# An antibody Fv against a Brucella DUF2513 protein

The target is a DUF2513 domain-containing protein from Brucella. The site combines a helix near its amino terminus, a nearby loop leading into another helix, and a lysine-rich helical stretch later in the chain. The binder is an antibody Fv of 228 residues. Nothing here is measured experimentally: structures and binding effects alike are computational predictions.

Target sequence: MKLEIDLMRDLLLHIEESASDPISSLTDIVIPSWSKEQIDYHVLQAQEAGFLQAHIDTMPMPEDPMRIEVHYEVMRLTFAGHEFLSAIRQPKHWKVIKSGAKGLGLASLSAIGSFAQAYAKSQIEKHFGVQI

Starting Fv: VH: EVQLVQSGAEVKKPGESLKISCKGSGYKFSKSTISWVRQMPGKGLEWMGFIYAPYDTENYAPSFQGQVTISADKSISTAYLQWSSLKASDTAMYYCARLSQSDHRFYLDSWGQGTLVTVSS VL: DIQMTQSPSSLSASVGDRVTITCRASQSISSYLAWYQQKPGKAPKLLIYAASSLQSGVPSRFSGSGSGTDFTLTISSLQPEDFATYYCQQSYDYVSTFGQGTKVEIK

Predicted complex (target, then binder):
Amino acid sequence: MKLEIDLMRDLLLHIEESASDPISSLTDIVIPSWSKEQIDYHVLQAQEAGFLQAHIDTMPMPEDPMRIEVHYEVMRLTFAGHEFLSAIRQPKHWKVIKSGAKGLGLASLSAIGSFAQAYAKSQIEKHFGVQI
Amino acid sequence: EVQLVQSGAEVKKPGESLKISCKGSGYKFSKSTISWVRQMPGKGLEWMGFIYAPYDTENYAPSFQGQVTISADKSISTAYLQWSSLKASDTAMYYCARLSQSDHRFYLDSWGQGTLVTVSS
Amino acid sequence: DIQMTQSPSSLSASVGDRVTITCRASQSISSYLAWYQQKPGKAPKLLIYAASSLQSGVPSRFSGSGSGTDFTLTISSLQPEDFATYYCQQSYDYVSTFGQGTKVEIK
């Protein structure tokens, strides 16, 4: 399963928007352009990256052991999740970050996050005419 | 009832720009995905890409990447397909279609009437 | 990209005939397959989603079957309004693809 950076961004945005109730959790996230399997994989990747406060179980499907069944309860984004999202939230900035990450061959969330933070810093310096 | 109403037919010359529209009604456009589909004269359907309106996430089939721009304006429930420089090979019918909203289904359940674009050299 | 191959590319049939159209994926797409009907000069219309689920308002003479790589659209008793071109579409990958189409004509 391939890491899709557009799905990761949409997933984090969806969780932030949906997790306003402190006693609720998300158990079946639907993002229309993406399959259940793609979403489940990205939930796993986001938790591994430290972006989610969640409980996640994986097991072989009873009917098809070659497939993985994923059960999750996502409560909210972590502090690290919010920081990652803040750098990629704005659509105009995201278009640049996505293009730059592809052009540089960046394949990990850590590398993409570092690139996005550098881009965000450059935009602050340009806007305010200062060096940070 | 769900409706997608597209802008009218266009006749253009190679090198000109064009932006065609797709206005949605009867559902929450701001929570939806719109796909664009090309049909060249006498040919089959070609999926071009989509815009996910909630977060302005667009993506393209590889053959259309860099050839067109897909965008949306949620305030007027409208999706767009745009060329910066048309080619004669862009002559086709262009459909917008809405992606289904439930159960990880992303099948095109409502379609616009189509916009015929003619680019004559 | 996932290639979708329809068979046959065209067929002739009479009203009342049972019609079968097949669609083959270049790799497994599970059940992420839809069937569309397109009449001349009209936009496509969704018939079947998730390989076998009938869209609301579609007559029960239409049915879909299959999983993995091989899929079938069946029209149990062809009606005059069913003469059209039929397309399959995979949506397993976020880059979706259509089959080339199957034209159903009056014999």
């Amino acid at each position: 399963m391939k890491l899709e950076i557009d799905l990761m961004r949409d997933l984090l945005l969806h969780i932030e928007e949906s997790a306003s109730d402190p006693i609720s959790s998300l158990t079946d996230i639907v993002i229309p352009s993406w399959s259940k399997e793609q979403i489940d994989y990205h939930v796993l990747q986001a938790q591994e990256a430290g972006f989610l406060q969640a409980h996640i179980d994986t097991m072989p499907m009873p009917e098809d052991p070659m497939r993985i069944e994923v059960h999750y309860e996502v409560m909210r984004l972590t502090f690290a999740g919010h920081e990652f999202l803040s750098a990629i939230r704005q659509p105009k900035h995201w278009k640049v970050i996505k293009s730059g990450a592809k052009g540089l061959g960046l394949a990990s969330l850590s590398a993409i996050g570092s690139f996005a933070q550098a881009y965000a810093k450059s935009q602050i310096e340009k806007h305010f005419g200062v060096q940070i | 009832e769900v409706q997608l109403v597209q802008s009218g037919a266009e006749v253009k010359k190679p090198g000109e720009s064009l932006k065609i529209s797709c206005k949605g009604s009867g559902y929450k456009f701001s929570k939806s995905t719109i796909s664009w589909v090309r049909q060249m004269p006498g040919k089959g359907l070609e999926w071009m890409g989509f815009i996910y309106a909630p977060y302005d996430t667009e993506n393209y089939a590889p053959s259309f990447q860099g050839q067109v721009t897909i965008s949306a304006d949620k305030s007027i429930s409208t999706a767009y397909l745009q060329w910066s420089s048309l080619k004669a090979s862009d002559t086709a019918m262009y459909y917008c279609a809405r992606l289904s909203q439930s159960d990880h289904r992303f099948y095109l359940d409502s379609w616009g009437q189509g916009t015929l674009v003619t680019v004559s050299s | 990209d996932i290639q979708m191959t329809q068979s046959p590319s065209s067929l002739s049939a009479s009203v009342g005939d049972r019609v079968t159209i097949t669609c083959r994926a270049s790799q497994s797409i599970s059940s992420y397959l839809a069937w569309y009907q397109q009449k001349p000069g009209k936009a496509p219309k969704l018939l079947i989603y998730a390989a076998s689920s009938l869209q609301s308002g579609v007559p029960s003479r239409f049915s879909g079957s299959g999983s993995g790589t091989d899929f079938t659209l069946t029209i149990s008793s062809l009606q005059p309004e069913d003469f059209a071109t039929y397309y399959c579409q995979q949506s397993y990958d976020y880059v979706s693809t259509f089959g080339q189409g199957t034209k159903v004509e009056i014999k």

Binder residues carry the prefix H: for the heavy chain or L: for the light chain, and target residues have no prefix. Numbering is sequential along each chain and follows no antibody scheme.

In the starting model, CDR-H2 lies against the helix bearing D6, R9, D10, L13, H14 and E17, and reaches across to P91 and K95. CDR-H3 meets the stretch from D28 to K36, while the light chain touches E4, W34, S35 and E37. Each mutant is made from, and compared with, the best design so far, called the reference.

## The light chain beside E37

The first substitution is L:Y32L, in CDR-L1, where the tyrosine rests against S35 and E37 and forms a hydrogen bond with E37. The predicted binding outlook for L:Y32L is negative, and the starting design remains the reference. The mutant cannot be placed reliably on the target, so its contacts are unknown. Leucine has neither a flat ring nor a polar group, and may be a poor match for this polar surface.

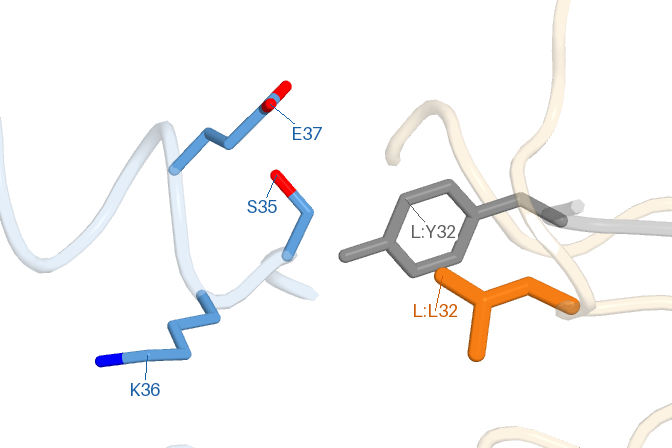
L:Y32L near S35, K36 and E37, with the old side chain in gray, the new one in orange and target residues in blue. Dashes in these pictures mark polar contacts in a single prediction; a bond that most other predictions lack is treated as absent in the text.

## CDR-H2 between the helices and the loop

H:T57Q replaces a threonine that sits against D6 and D10 and hydrogen-bonds to R9 and D10. Introducing H:T57Q into the binder lowers its predicted affinity, so the threonine stays. The modelled complex is too uncertain to show what glutamine touches. Both side chains can form hydrogen bonds, but the longer one probably carries its polar group beyond the partners that threonine reaches.

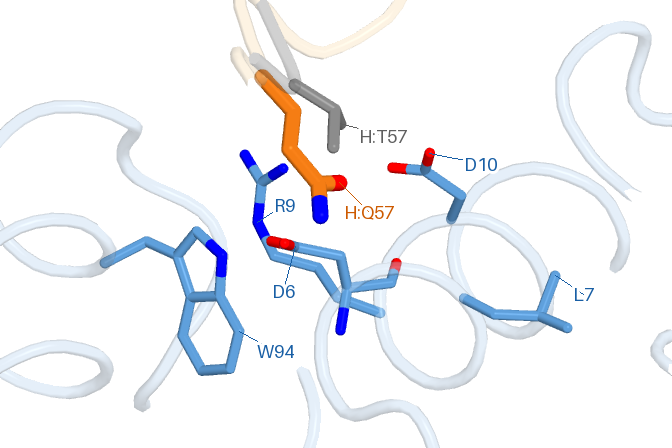
H:T57Q, laid onto the reference pose, with D6, R9, D10 and W94.

Next door, H:D56E lengthens an aspartate that contacts P91. If we introduce H:D56E, the prediction is tighter binding, and this mutant becomes the reference. Glutamate also contacts P91, while L:Y32 loses its contact with S35. The extra methylene may seat the charge more comfortably, but the contacts do not explain the gain.

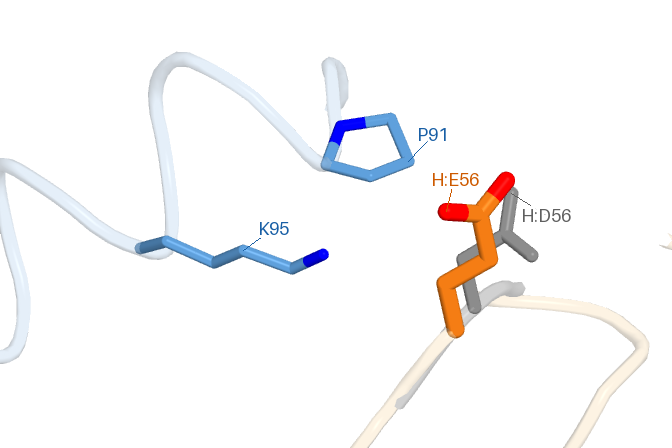
H:D56E beside P91 and K95.

H:Y52N puts a small amide in place of a ring that lies against D10, I31 and P32. With H:Y52N introduced, the computed affinity falls, and the substitution is dropped. No dependable binding geometry emerges. A likely reason is that asparagine is too small and polar to cover the nonpolar surface of the target's loop, particularly the ring of P32.

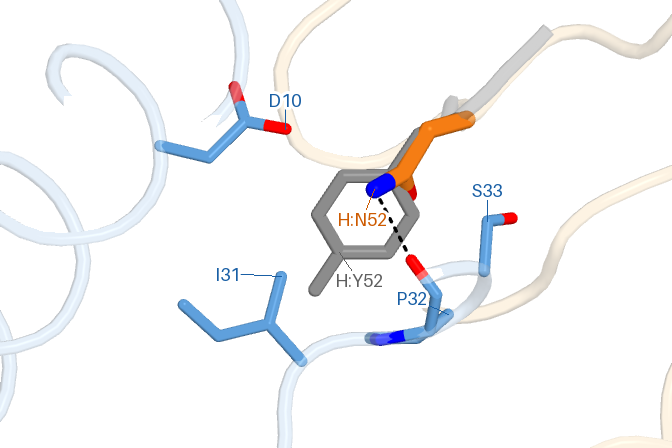
H:Y52N with D10, I31, P32 and S33.

H:E58D shortens a glutamate that, in the current reference, has only a backbone hydrogen bond to K98. The predicted outlook for H:E58D is strongly positive, and it joins H:D56E in the reference. Aspartate keeps the backbone bond and forms salt bridges with both K95 and K98, although H:Y55 gives up a hydrogen bond to the backbone of H14. The shorter side chain appears to hold its carboxylate where both lysines can reach it. Since the charge is unchanged, the large gain is probably a matter of placement.

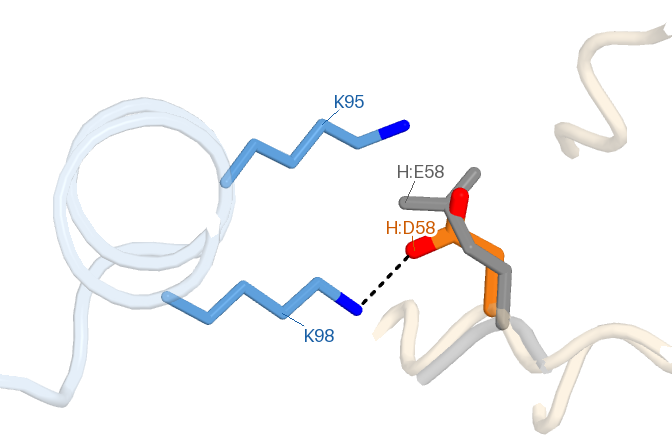
H:E58D beside K95 and K98.

## Aromatic side chains across the interface

In CDR-H3, H:F106H changes a phenylalanine that touches P32 and S33. Introducing H:F106H leaves the predicted affinity about the same, and the reference is unchanged. Histidine lies along S33, W34 and S35 and hydrogen-bonds to the backbone of W34, while H:Y52 gains contact with I31. The new bond may only repay the cost of removing water from a more polar ring.

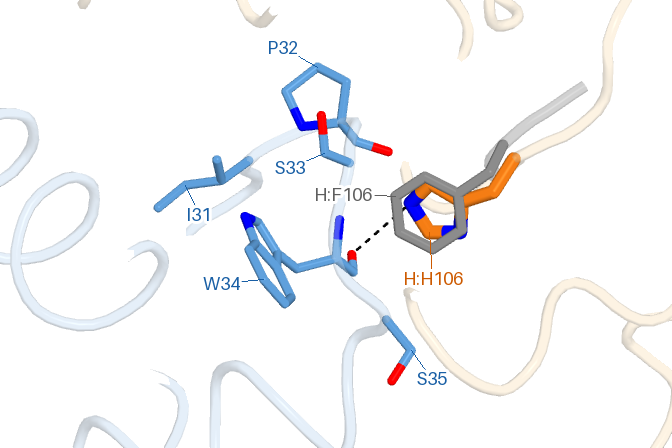
H:F106H along the target segment from I31 to S35.

H:Y55T removes a CDR-H2 ring that covers D10, L13 and H14. This tyrosine also hydrogen-bonds to E17 and, through its backbone, to R9. If we introduce H:Y55T, looser binding is expected, so tyrosine is retained. Threonine keeps the backbone bond, touches D10 and L13, and adds a hydrogen bond to D10, but it reaches neither H14 nor E17. Elsewhere, H:F50 loses its packing against W34, H:T57 its packing against D10, and H:N59 its hydrogen bond to D6. Reduced coverage of the helix plausibly accounts for the decline.

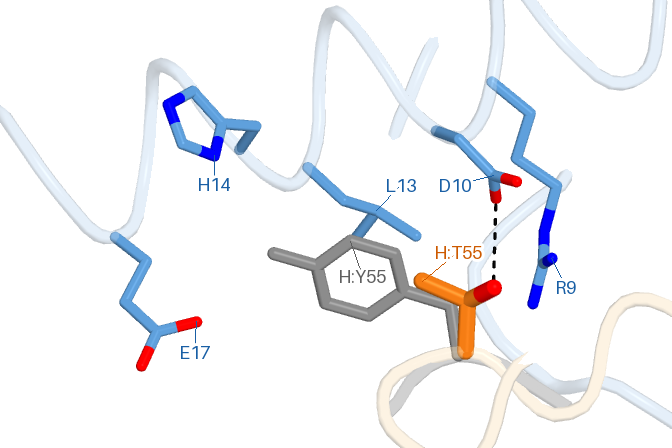
H:Y55T with R9, D10, L13, H14 and E17.

H:F106L exchanges the ring over P32 and S33 for an aliphatic side chain. With H:F106L introduced, the modelled affinity holds roughly steady, and the reference keeps phenylalanine. Leucine contacts S33, W34 and S35. In addition, H:Y52 meets I31, H:Y55 bonds to the backbone of H14 and L:Y32 meets E37, while the bond from H:N59 to D6 disappears. An aromatic ring seems unnecessary here, and the added contacts bring no clear advantage.

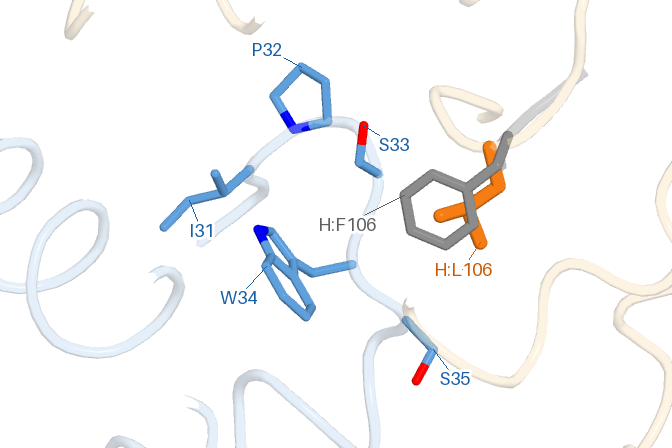
H:F106L beside I31, P32, S33, W34 and S35.

L:Y32H revisits the light-chain tyrosine, which in this reference only grazes K36. The computed binding outlook for L:Y32H is neutral, and it is not carried forward. Histidine makes no persistent contact with the target, and the links from H:F50 to W34 and from H:N59 to D6 are lost. A polar ring may substitute for tyrosine better than leucine does. The comparison is imperfect, however, because leucine replaces a more engaged tyrosine in an earlier reference.

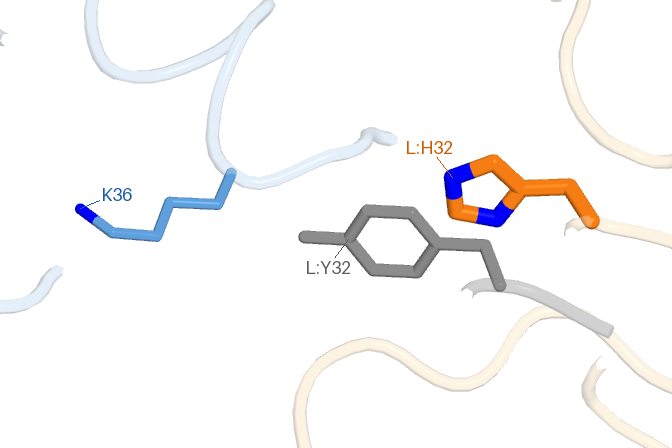
L:Y32H near K36.

## CDR-H2 at the E17 end of the helix

H:P54K replaces a proline that has no lasting contact with the target. Introducing H:P54K raises the binder's predicted affinity, and the mutant becomes the reference. Lysine forms a salt bridge with E17. Elsewhere, H:T33 gains a hydrogen bond to S33 and H:H104 loses contact with V30. The gain most likely comes from putting a complementary charge at a previously unused position, although removing proline may also relax the loop.

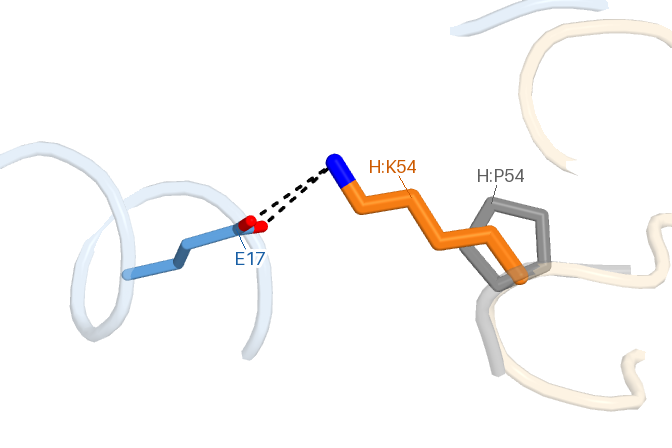
H:P54K beside E17.

H:Y55T now recurs next to that lysine. Here the tyrosine touches D10 and L13 and keeps its hydrogen bond to E17 and its backbone bond to R9. If we introduce H:Y55T in this setting, the prediction is steady binding, and the reference stands. Threonine makes the same contacts as before. H:Y52 gains contact with D10 and H:H104 with D28 and V30, whereas H:T33 loses its bond to S33, H:D58 its salt bridge to K95 and H:F106 its contact with S35. One reading is that, with H:K54 engaging E17, the long reach of tyrosine matters less. The cost of a substitution can depend on its neighbours.

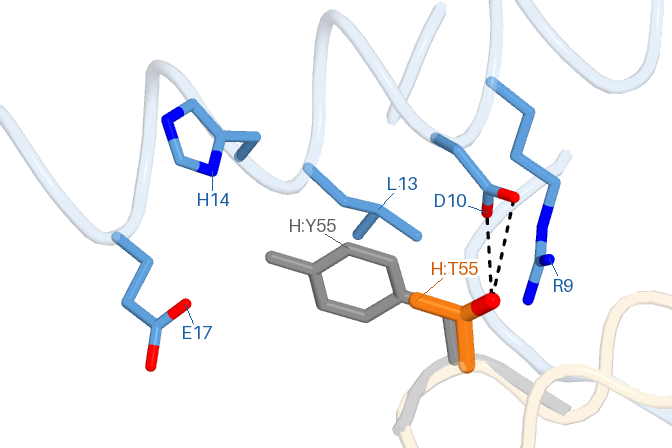
H:Y55T in the H:K54 background, with R9, D10, L13, H14 and E17.

## CDR-H2 against P32 and the helical faces

H:Y52R places a charged side chain where tyrosine now touches only P32. With H:Y52R introduced, the predicted affinity falls sharply, and tyrosine stays. The mutant has no trustworthy arrangement on the target. Taken with H:Y52N, this suggests that neither a small amide nor a long cation can replace the aromatic face against proline. A position with few contacts can still matter greatly.

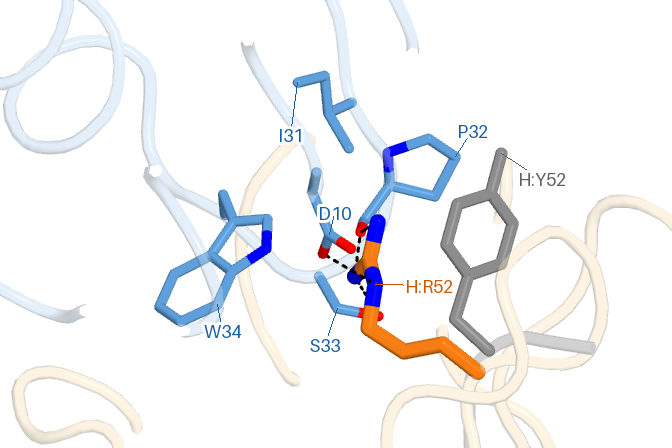
H:Y52R with D10 and the target segment from I31 to W34.

H:D58W puts a bulky ring in place of the aspartate that pairs with K95 and K98. The predicted binding outlook for H:D58W is negative, so aspartate remains. Tryptophan lies against W94, K95 and K98 and preserves the backbone bond to K98, but cannot form the salt bridges. H:H104 gains contacts with D28, V30 and K36, while H:F50 leaves W34 and the hydrogen bonds from H:T57 to R9 and from L:Y94 to E4 break. Added surface apparently does not compensate for a well-placed negative charge.

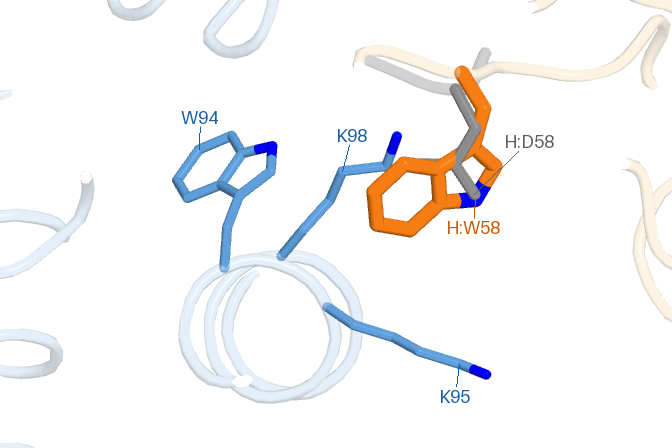
H:D58W with W94, K95 and K98.

H:Y55K offers lysine in place of the tyrosine that touches D10 and L13 and bonds to R9 and E17. Introducing H:Y55K greatly lowers the computed affinity, and the mutant is set aside. Its position on the target is unresolved, so any explanation is tentative. Although D10 and E17 are acidic, the new charge would also sit near R9, H:K54 and the nonpolar L13. That environment may accept uncharged tyrosine or threonine much more readily.

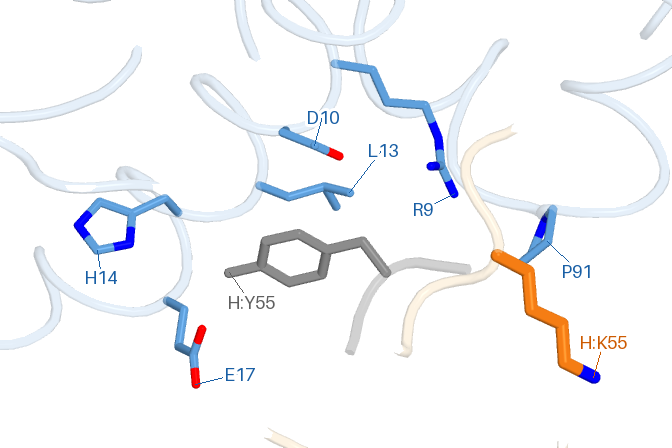
H:Y55K, laid onto the reference pose, with R9, D10, L13, H14, E17 and P91.

## CDR-H3 along S33 to S35

H:F106I replaces the phenylalanine, which in this reference lies along S33, W34 and S35. If we introduce H:F106I, tighter binding is predicted, and the mutant becomes the reference. Isoleucine touches the same residues. H:N59 gains packing against D6, H:H104 bonds to D28 and touches V30, and L:Y94 loses its hydrogen bond to E4. Branching close to the backbone may fit this loop especially well. Still, the local contacts do not distinguish isoleucine from leucine, and both leucine and histidine are assessed against an earlier reference.

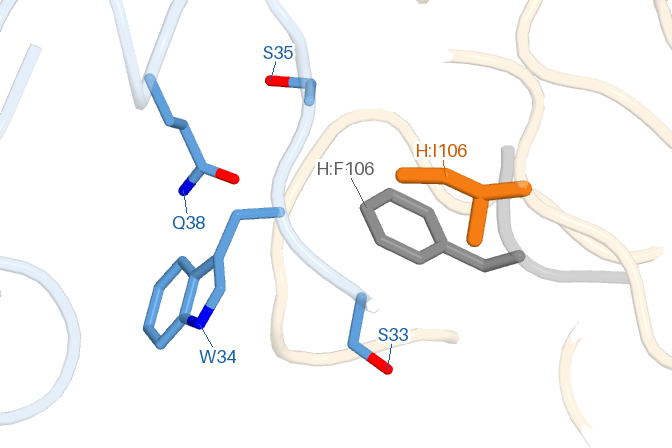
H:F106I with S33, W34, S35 and Q38.

## The interface as a whole

The best design overall carries H:P54K, H:D56E, H:E58D and H:F106I, with the light chain unchanged. It is predicted to bind far better than the starting Fv, and its interface is modelled with confidence.

Final Fv: VH: EVQLVQSGAEVKKPGESLKISCKGSGYKFSKSTISWVRQMPGKGLEWMGFIYAKYETDNYAPSFQGQVTISADKSISTAYLQWSSLKASDTAMYYCARLSQSDHRIYLDSWGQGTLVTVSS VL: DIQMTQSPSSLSASVGDRVTITCRASQSISSYLAWYQQKPGKAPKLLIYAASSLQSGVPSRFSGSGSGTDFTLTISSLQPEDFATYYCQQSYDYVSTFGQGTKVEIK

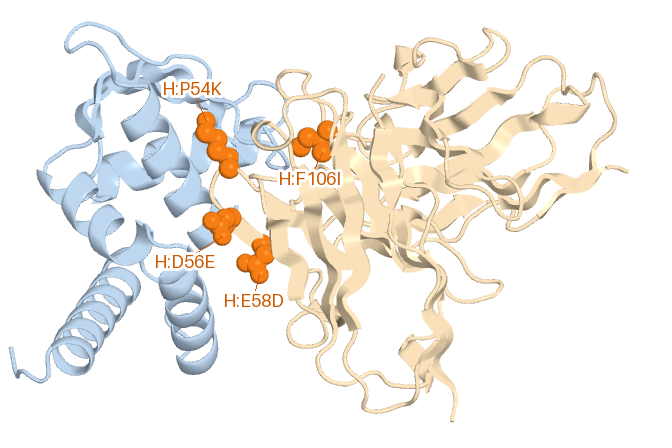
The final complex, with the target in pale blue, the binder in pale orange and the side chains that differ from the start as orange spheres.

The predictions favor an interface carried by CDR-H2, with charges matched closely to the target. They prefer a short acid, H:D58, for K95 and K98, and a base, H:K54, for E17. They also favor an aromatic H:Y52 against P32, a compact polar H:T57 beside R9 and D10, and, for unclear reasons, the longer acid H:E56 near P91. Over L13, an uncharged side chain is preferred: H:Y55 is the safer choice, with threonine matching it only when H:K54 is present.

Along S33 to S35, CDR-H3 accepts several side chains, and the branched hydrophobic H:I106 is the one with a predicted gain. At L:Y32, a ring with a polar group appears suitable. The predictions argue against leucine there, asparagine or arginine in place of H:Y52, lysine in place of H:Y55, the longer glutamine in place of H:T57, and trading the charge of H:D58 for aromatic bulk.